# Minibinder mutants against a bacterial DUF2203 domain-containing protein

Target sequence: MTIETKYFTPLEACNTLPLVKKIVKDILDTSREMKLLADDFGVKDINNNPRLRKMADEINGFISELEEIGCFYKDWNFTIGLVDFPAVIDNREVMLCWKSDEDDIKFYHDIDSGYSGRKPIPEEYLNS

Starting binder: KKFGLKTSEERQEFLTKLIVFISKSPEFKELVSKETYENHASMEEIAKFVSENYDSAIEKLEQ

In silico complex, binder last:
């Protein structure tokens, strides 16, 4: 089954955020355990370690849960957590952007820029 | 070139390599940080980056 792009209003994204926060916490907790376990192994043993592979599979499942909601995990260092929500502001496709140390969704970026190009969501859009 | 992330096994292998290599290589972690925060990498884009830098990262870890 193909999942179409869902476009969120800022209010819809904020209402979804409690679920998204739980999933991101699971991603970060599992990746932290995986990094700790990796310290016990040499690079030759990494690809054949069933515990590392199981944790990676769990993270893949969590990332897939975000995708089924309609949003995308974007922190490939697995340190703080970043999630993009597709949206439309001023008739332009953008990404609402949430970093896990932020209490709510207050920023967006253009499709072709990432976290470094984040802008505040104009106040007129925050409750739509 | 195609970078395969179509199956659960392909995504699992990618995530295993990525997470372990950023934990073992400060240099690789810095490169991944740049791709993540400056270049808005999708999962497919970061997977391509990992595949292109994998052999060099392994050689450095074995030194």
């Amino acid at each position: 089954m193909t999942i179409e792009t869902k476009y969120f209003t800022p209010l819809e994204a904020c209402n979804t955020l409690p679920l998204v926060k739980k999933i991101v916490k699971d991603i970060l907790d599992t990746s932290r355990e995986m990094k700790l376990l990796a310290d016990d192994f040499g690079v030759k043993d990494i690809n054949n370690n069933p515990r590392l592979r199981k944790m990676a599979d769990e993270i893949n499942g969590f990332i897939s849960e975000l995708e089924e909601i309609g949003c995308f995990y974007k922190d490939w260092n697995f340190t703080i957590g970043l999630v993009d929500f597709p949206a439309v502001i001023d008739n332009r496709e953008v990404m609402l952007c949430w970093k896990s140390d932020e209490d709510d969704i207050k920023f967006y970026h253009d499709i072709d820029s990432g976290y470094s190009g984040r802008k505040p969501i104009p106040e007129e859009y925050l409750n739509s | 070139k195609k970078f395969g992330l179509k199956t659960s096994e392909e995504r699992q292998e990618f995530l295993t390599k990525l997470i372990v290599f950023i934990s073992k290589s400060p240099e690789f972690k810095e490169l991944v940080s740049k791709e993540t925060y400056e270049n808005h990498a999708s999962m497919e884009e970061i997977a391509k980056f990992v595949s292109e830098n994998y052999d060099s990262a392994i050689e450095k870890l074995e030194q």

All structures and binding outcomes here are computational predictions, not measurements.

## 1. Leu18→Trp

Predicted binding is weaker with Leu18→Trp. In the binder's first helix, leucine rests against target Trp76 and Phe78. Tryptophan trades that packing for a hydrogen bond to the Trp76 backbone, suggesting that its large ring fits this aromatic patch poorly. The starting binder remains the reference, the best design so far.

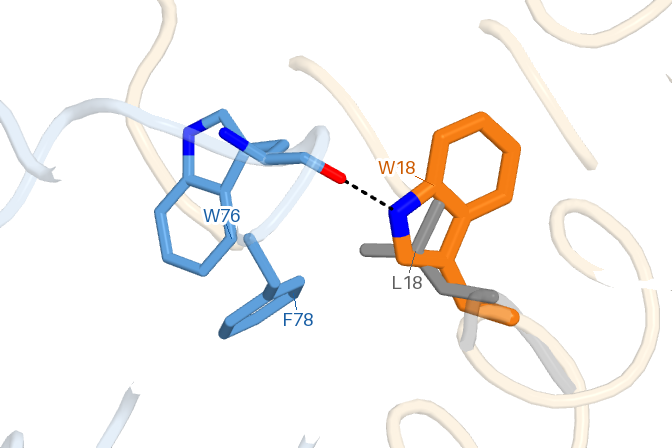
Leu18→Trp beside target Trp76 and Phe78, with the old side chain gray, the new one orange and target residues blue. Only one of the repeated predictions is pictured each time, with dashes for its possible hydrogen bonds; the description keeps to bonds found in a majority of the models.

## 2. Lys24→Leu + His40→Asp

Predicted affinity increases with Lys24→Leu + His40→Asp. On the first helix, Leu24 replaces lysine's hydrogen bonds to the target backbone with packing against target Gly42 and Val43. In a binder loop, Asp40 keeps histidine's contact with target Gly114 and adds a salt bridge and backbone hydrogen bond to Lys74, despite lying near the negative Asp84. Either change could be responsible, and both enter the reference.

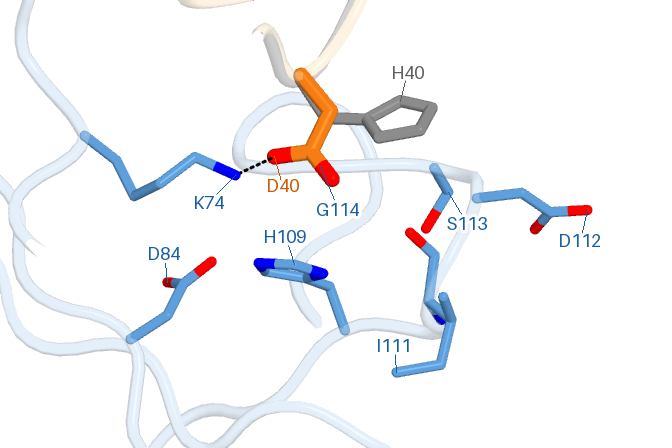
His40→Asp among target residues including Lys74, Asp84 and Gly114.

## 3. Asp40→Glu + Glu62→Asp

Asp40→Glu + Glu62→Asp reduces predicted binding. The longer Glu40 retains the salt bridge to target Lys74 but loses the backbone hydrogen bond. On the third helix, Asp62 leans on target Val43, which glutamate only grazed. The lost bond may matter, but the effects cannot be separated, and the pair is dropped.

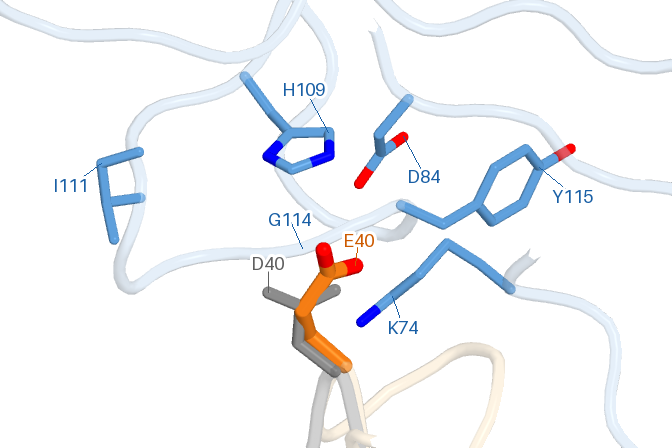
Asp40→Glu near target Lys74, Asp84 and Gly114.

## 4. Lys29→Gly

With Lys29→Gly, predicted affinity decreases. This second-helix lysine lies against target Asn77, whereas glycine offers only a backbone hydrogen bond to it. Binder residues 20, 23 and 24 also lose contacts. Glycine's flexibility may loosen the helix, so lysine stays.

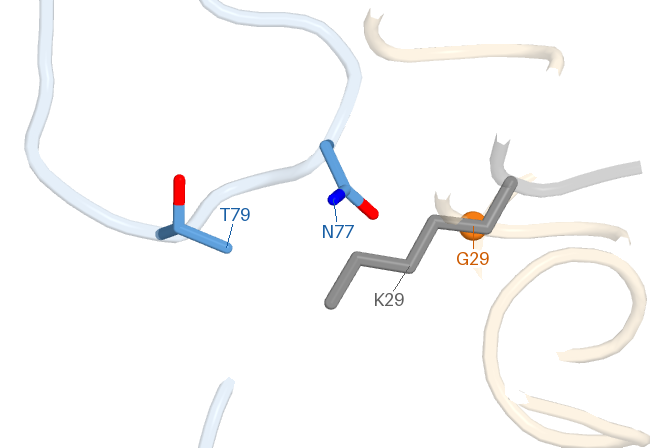
Lys29→Gly with target Asn77 and Thr79.

## 5. Thr16→Leu + Thr36→Met

The Thr16→Leu + Thr36→Met mutant has weaker predicted binding and is set aside. On the first helix, Leu16 reaches target Ile46 and Leu52, which threonine hardly met. On the second, Met36 packs against target Asp75 and Trp76 but lacks the hydroxyl that bonded to the Trp76 backbone. That loss may outweigh the added hydrophobic contact.

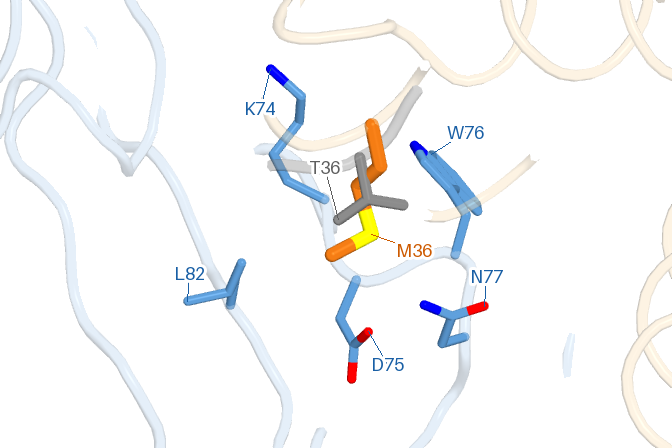
Thr36→Met beside target Lys74, Asp75 and Trp76.

## 6. Glu38→Lys + Ile46→Phe

Predicted binding is essentially unchanged by Glu38→Lys + Ile46→Phe. Binder residue 38, on the second helix, only skims the target loop around Ser116 with either charge. On the third helix, Phe46 meets target Trp76 as isoleucine did, while binder Leu18 loses its aromatic contacts. Neither change is kept.

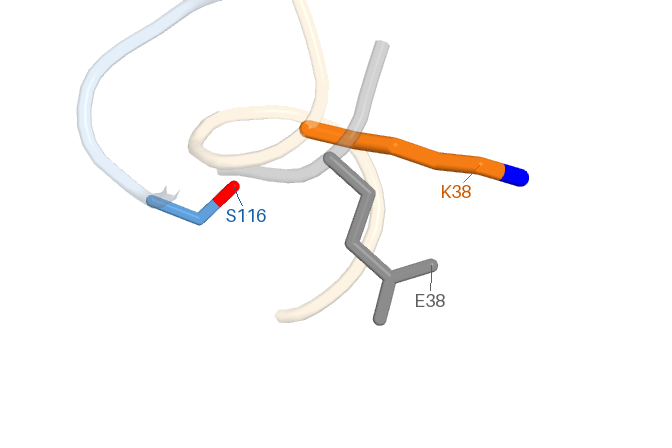
Glu38→Lys near target Ser116.

## 7. Leu15→Asn + Glu62→Asp

Predicted affinity decreases sharply with Leu15→Asn + Glu62→Asp, and the reference stands. Leu15, on the first helix, packs against Ile59 and Asn60 of a target helix. Asparagine gives this up for a hydrogen bond to Asn60, while Asp62 contacts target Lys44. Lost hydrophobic packing is the likelier cause, although Asp62 may contribute.

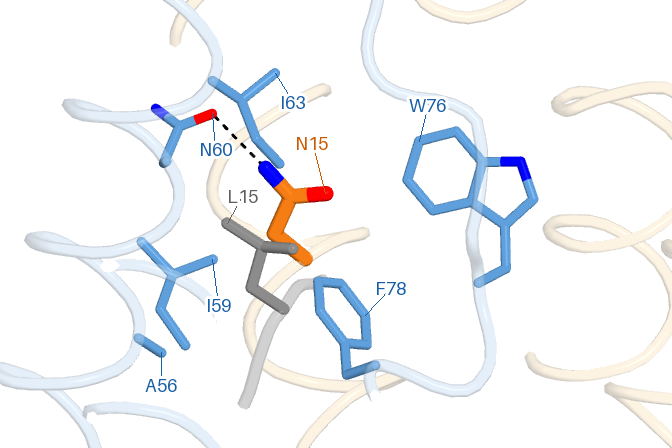
Leu15→Asn facing target Ile59, Asn60 and Ile63.

## 8. Lys17→Tyr

Lys17→Tyr improves predicted binding. This first-helix lysine has no lasting target contact, but tyrosine lies against Ile46 and Asn47 in a target loop. Its broad ring probably extends the interface over previously unused surface. This mutant becomes the reference.

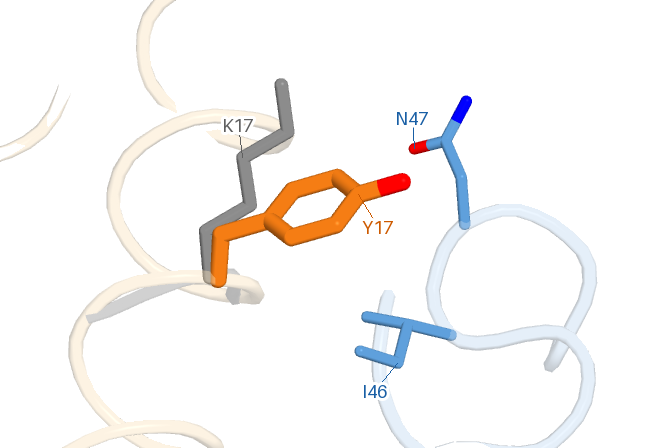
Lys17→Tyr beside target Ile46 and Asn47.

## 9. Glu13→Lys + Ser33→Gly + Glu38→Thr

Glu13→Lys + Ser33→Gly + Glu38→Thr leaves predicted affinity about level and is not adopted. Binder residue 13, on the first helix, loses its hydrogen bond to target Asn47, and residue 33, on the second, loses one to Asn77. Residue 38 stays peripheral. Both bonds appear dispensable, perhaps because water can replace them.

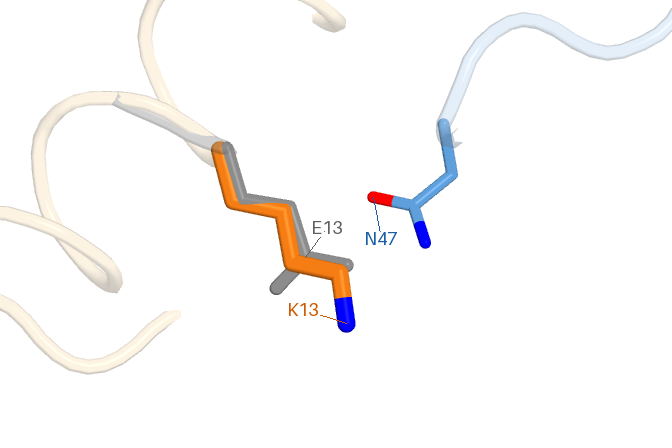
Glu13→Lys near target Asn47.

## 10. Ala41→Tyr

Predicted binding holds steady with Ala41→Tyr. This binder loop residue hydrogen-bonds to target Trp76 through its backbone in both versions, and the ring finds no partner of its own. Nearby gains and losses seem to cancel, so alanine stays.

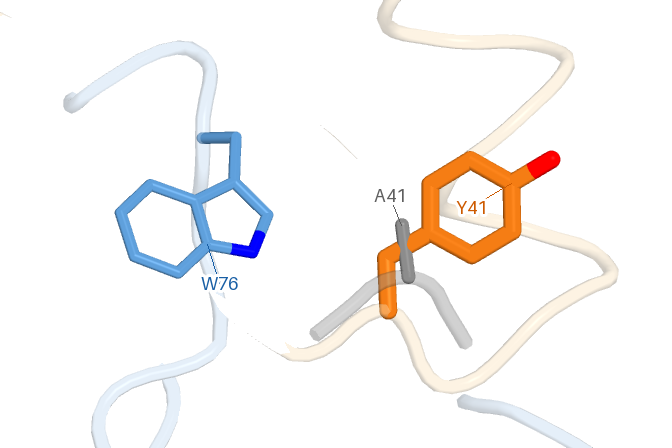
Ala41→Tyr next to target Trp76.

## 11. Arg11→Asn + Tyr37→Phe + Asp40→Pro

Arg11→Asn + Tyr37→Phe + Asp40→Pro makes little difference to predicted binding. On the first helix, Asn11 preserves arginine's hydrogen bond to target Asn60. On the second, Phe37 loses tyrosine's bonds to target Asp75 and Thr79, and some packing, but holds Tyr115 and Ser116.

Pro40 gives up the salt bridge to target Lys74, retains the backbone bond and settles against Asp112 and Ser113. Backbone contacts may therefore count for more here than charge. The reference is retained.

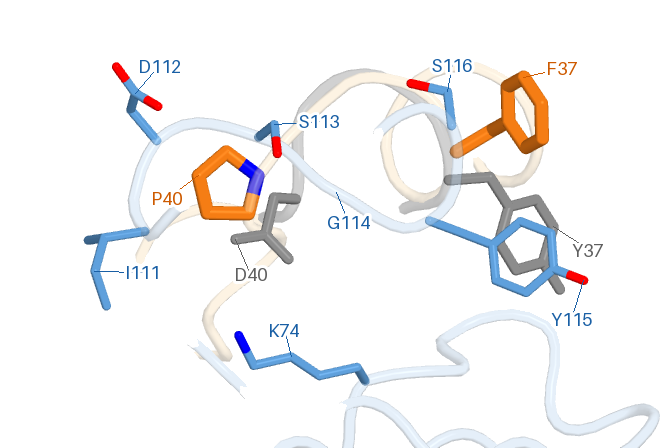
Tyr37→Phe + Asp40→Pro with target Lys74, Asp112, Ser113, Tyr115 and Ser116.

## 12. Gln12→Lys

Predicted affinity is much the same with Gln12→Lys. Both side chains reach from the first helix to target Arg53, Ala56 and Asp57. Lysine loses the hydrogen bond to the Arg53 backbone and brings positive charge near that arginine. The preserved packing may be enough, but the change is not kept.

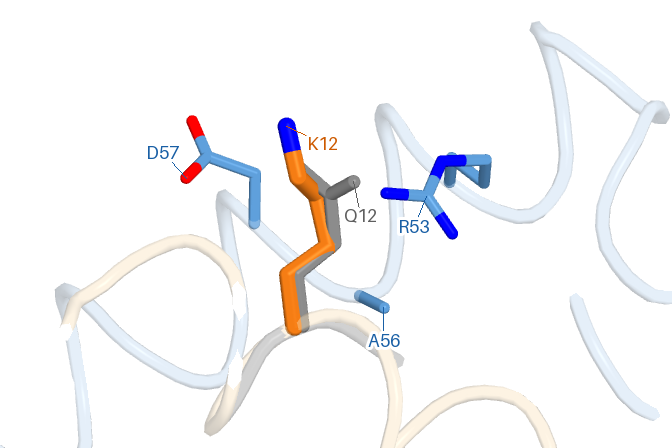
Gln12→Lys against target Arg53, Ala56 and Asp57.

## 13. Leu24→Ala + Ser33→Gly

Leu24→Ala + Ser33→Gly leaves predicted binding roughly unchanged. Alanine is too short to maintain leucine's packing on target Gly42 and Val43, and glycine again loses the bond to Asn77. A large hydrophobic side chain at binder position 24 thus seems optional. The reference keeps leucine and serine.

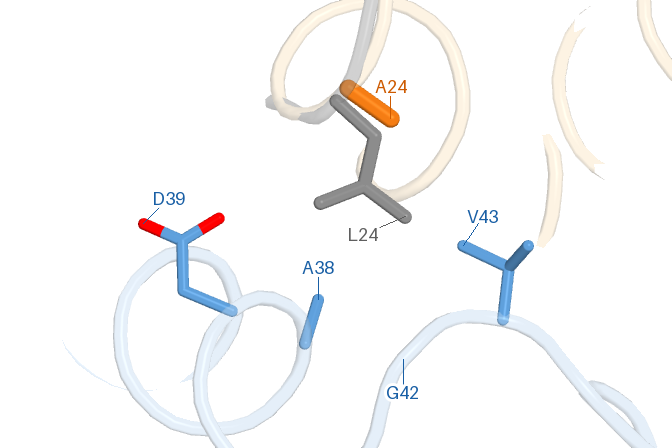
Leu24→Ala near target Gly42 and Val43.

## 14. Ser42→Val

Ser42→Val has no clear effect on predicted affinity and is not carried forward. Either residue in this binder loop only brushes target Lys74 and Trp76, so the added hydrophobic surface probably has little to cover.

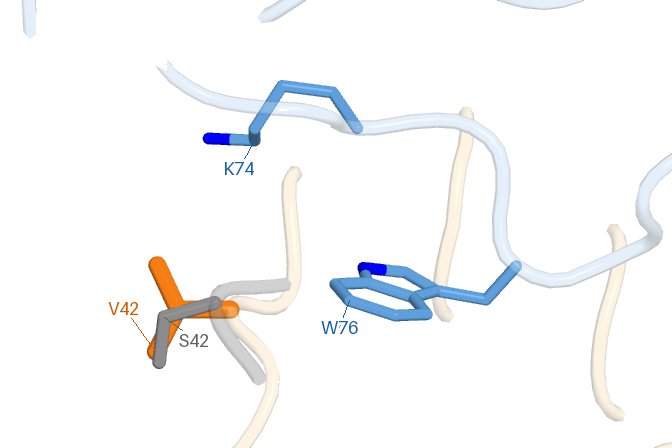
Ser42→Val near target Lys74 and Trp76.

## 15. Leu15→Arg

Predicted binding is far weaker with Leu15→Arg. Arginine hydrogen-bonds to target Asn60 and touches Ile63, but leucine's packing on Ile59 disappears. The binder shifts, and its Ser8 and Arg11 lose their bonds to target Asp57 and Asn60. Together with the asparagine mutant, this suggests that a polar group cannot substitute for hydrophobic packing here. Leucine stays.

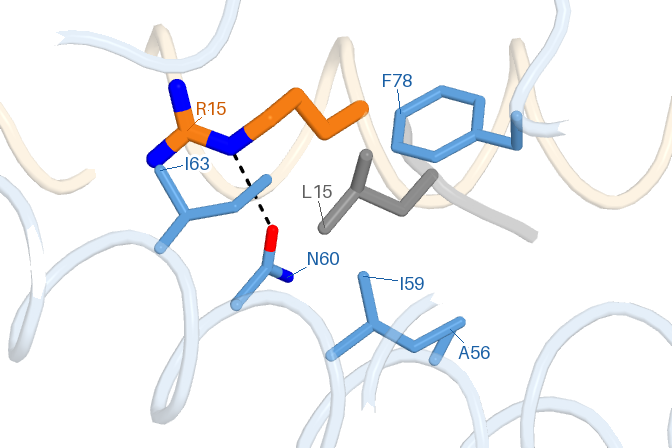
Leu15→Arg facing target Ile59, Asn60, Ile63 and Phe78.

## 16. Lys1→Arg + Asn39→Lys + Ile46→Met

Predicted affinity increases with Lys1→Arg + Asn39→Lys + Ile46→Met. The binder's N-terminal Arg1 makes only glancing contact with target Asn47, and residue 39 on the second helix has no steady partner before or after. Met46 packs against target Trp76, as isoleucine did.

Binder Thr36 and Tyr37 gain hydrogen bonds to the backbones of target Lys74 and Tyr115, respectively. The changed residues' own contacts do not explain the gain, and all three enter the reference.

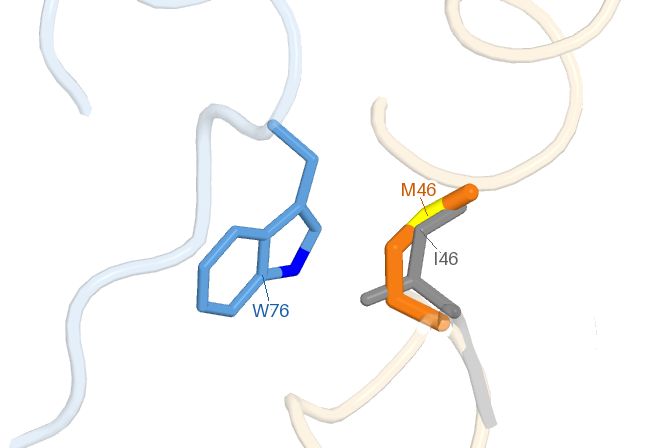
Ile46→Met against target Trp76.

## 17. Thr36→Ser + Met46→Ile

With Thr36→Ser + Met46→Ile, predicted binding is about the same. Serine keeps the hydrogen bond to the backbone of target Trp76, though it loses threonine's packing there and the bond to Lys74. The restored isoleucine still meets Trp76. A small hydroxyl side chain seems sufficient at binder position 36, and methionine appears unnecessary at 46. The reference does not change.

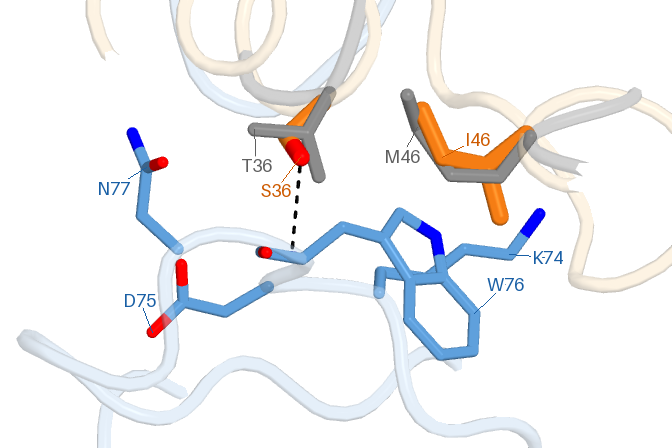
Thr36→Ser + Met46→Ile beside target Lys74, Asp75, Trp76 and Asn77.

## 18. Asp40→Trp + Met43→Asn

Predicted binding is greatly reduced by Asp40→Trp + Met43→Asn. In the reference, Asp40 pairs with target Lys74, and Met43 on the third helix covers Trp76. The mutant cannot be placed on the target reliably, so its contacts are unknown. Crowding at 40 or lost hydrophobic cover at 43 could be responsible, and both changes are dropped.

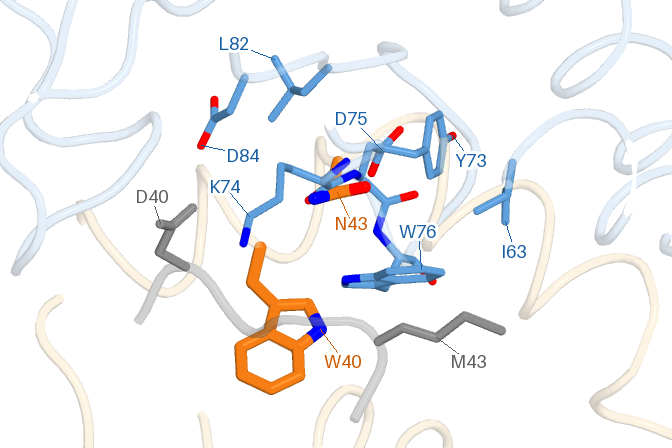
Asp40→Trp + Met43→Asn overlaid on the reference pose, near target Lys74, Trp76 and Asp84.

## The best design and what the target favors

The best design is mutant 16, carrying Lys1→Arg + Lys17→Tyr + Lys24→Leu + Asn39→Lys + His40→Asp + Ile46→Met. Its interface is modelled with confidence, and its predicted binding is far stronger than the starting binder's.

Final sequence: RKFGLKTSEERQEFLTYLIVFISLSPEFKELVSKETYEKDASMEEMAKFVSENYDSAIEKLEQ

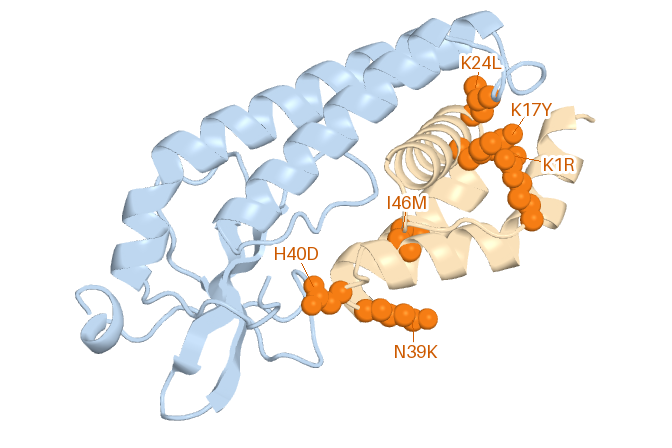
The final complex, with the target pale blue, the binder pale orange and side chains that differ from the start as orange spheres.

The predictions favor hydrophobic packing in two main areas. Binder Leu15 sits against target Ile59, Asn60 and Ile63, while binder Leu18, Val32, Met43 and Met46 surround target Trp76, with Ile19 on nearby Phe78. Position 46 accepts several hydrophobic side chains. An aromatic ring at 17, reaching target Ile46 and Asn47, is the only single change that improves predicted binding.

The target loops at Lys74–Asn77 and Tyr115–Ser116 appear to favor hydrogen bonds involving the backbone. These come from a small hydroxyl side chain at binder position 36 and the main chain at 37, 40 and 41. Tyrosine or phenylalanine suits 37, and aspartate or proline suits 40, though those alternatives were tested only in combination. Binder positions 12, 13, 33, 38, 41 and 42 tolerate the changes tried.

The predictions argue against polar or charged residues at 15, tryptophan at 18 and glycine at 29. Methionine at 36, glutamate or tryptophan at 40, asparagine at 43 and aspartate at 62 also merit caution, although each appears only alongside another change.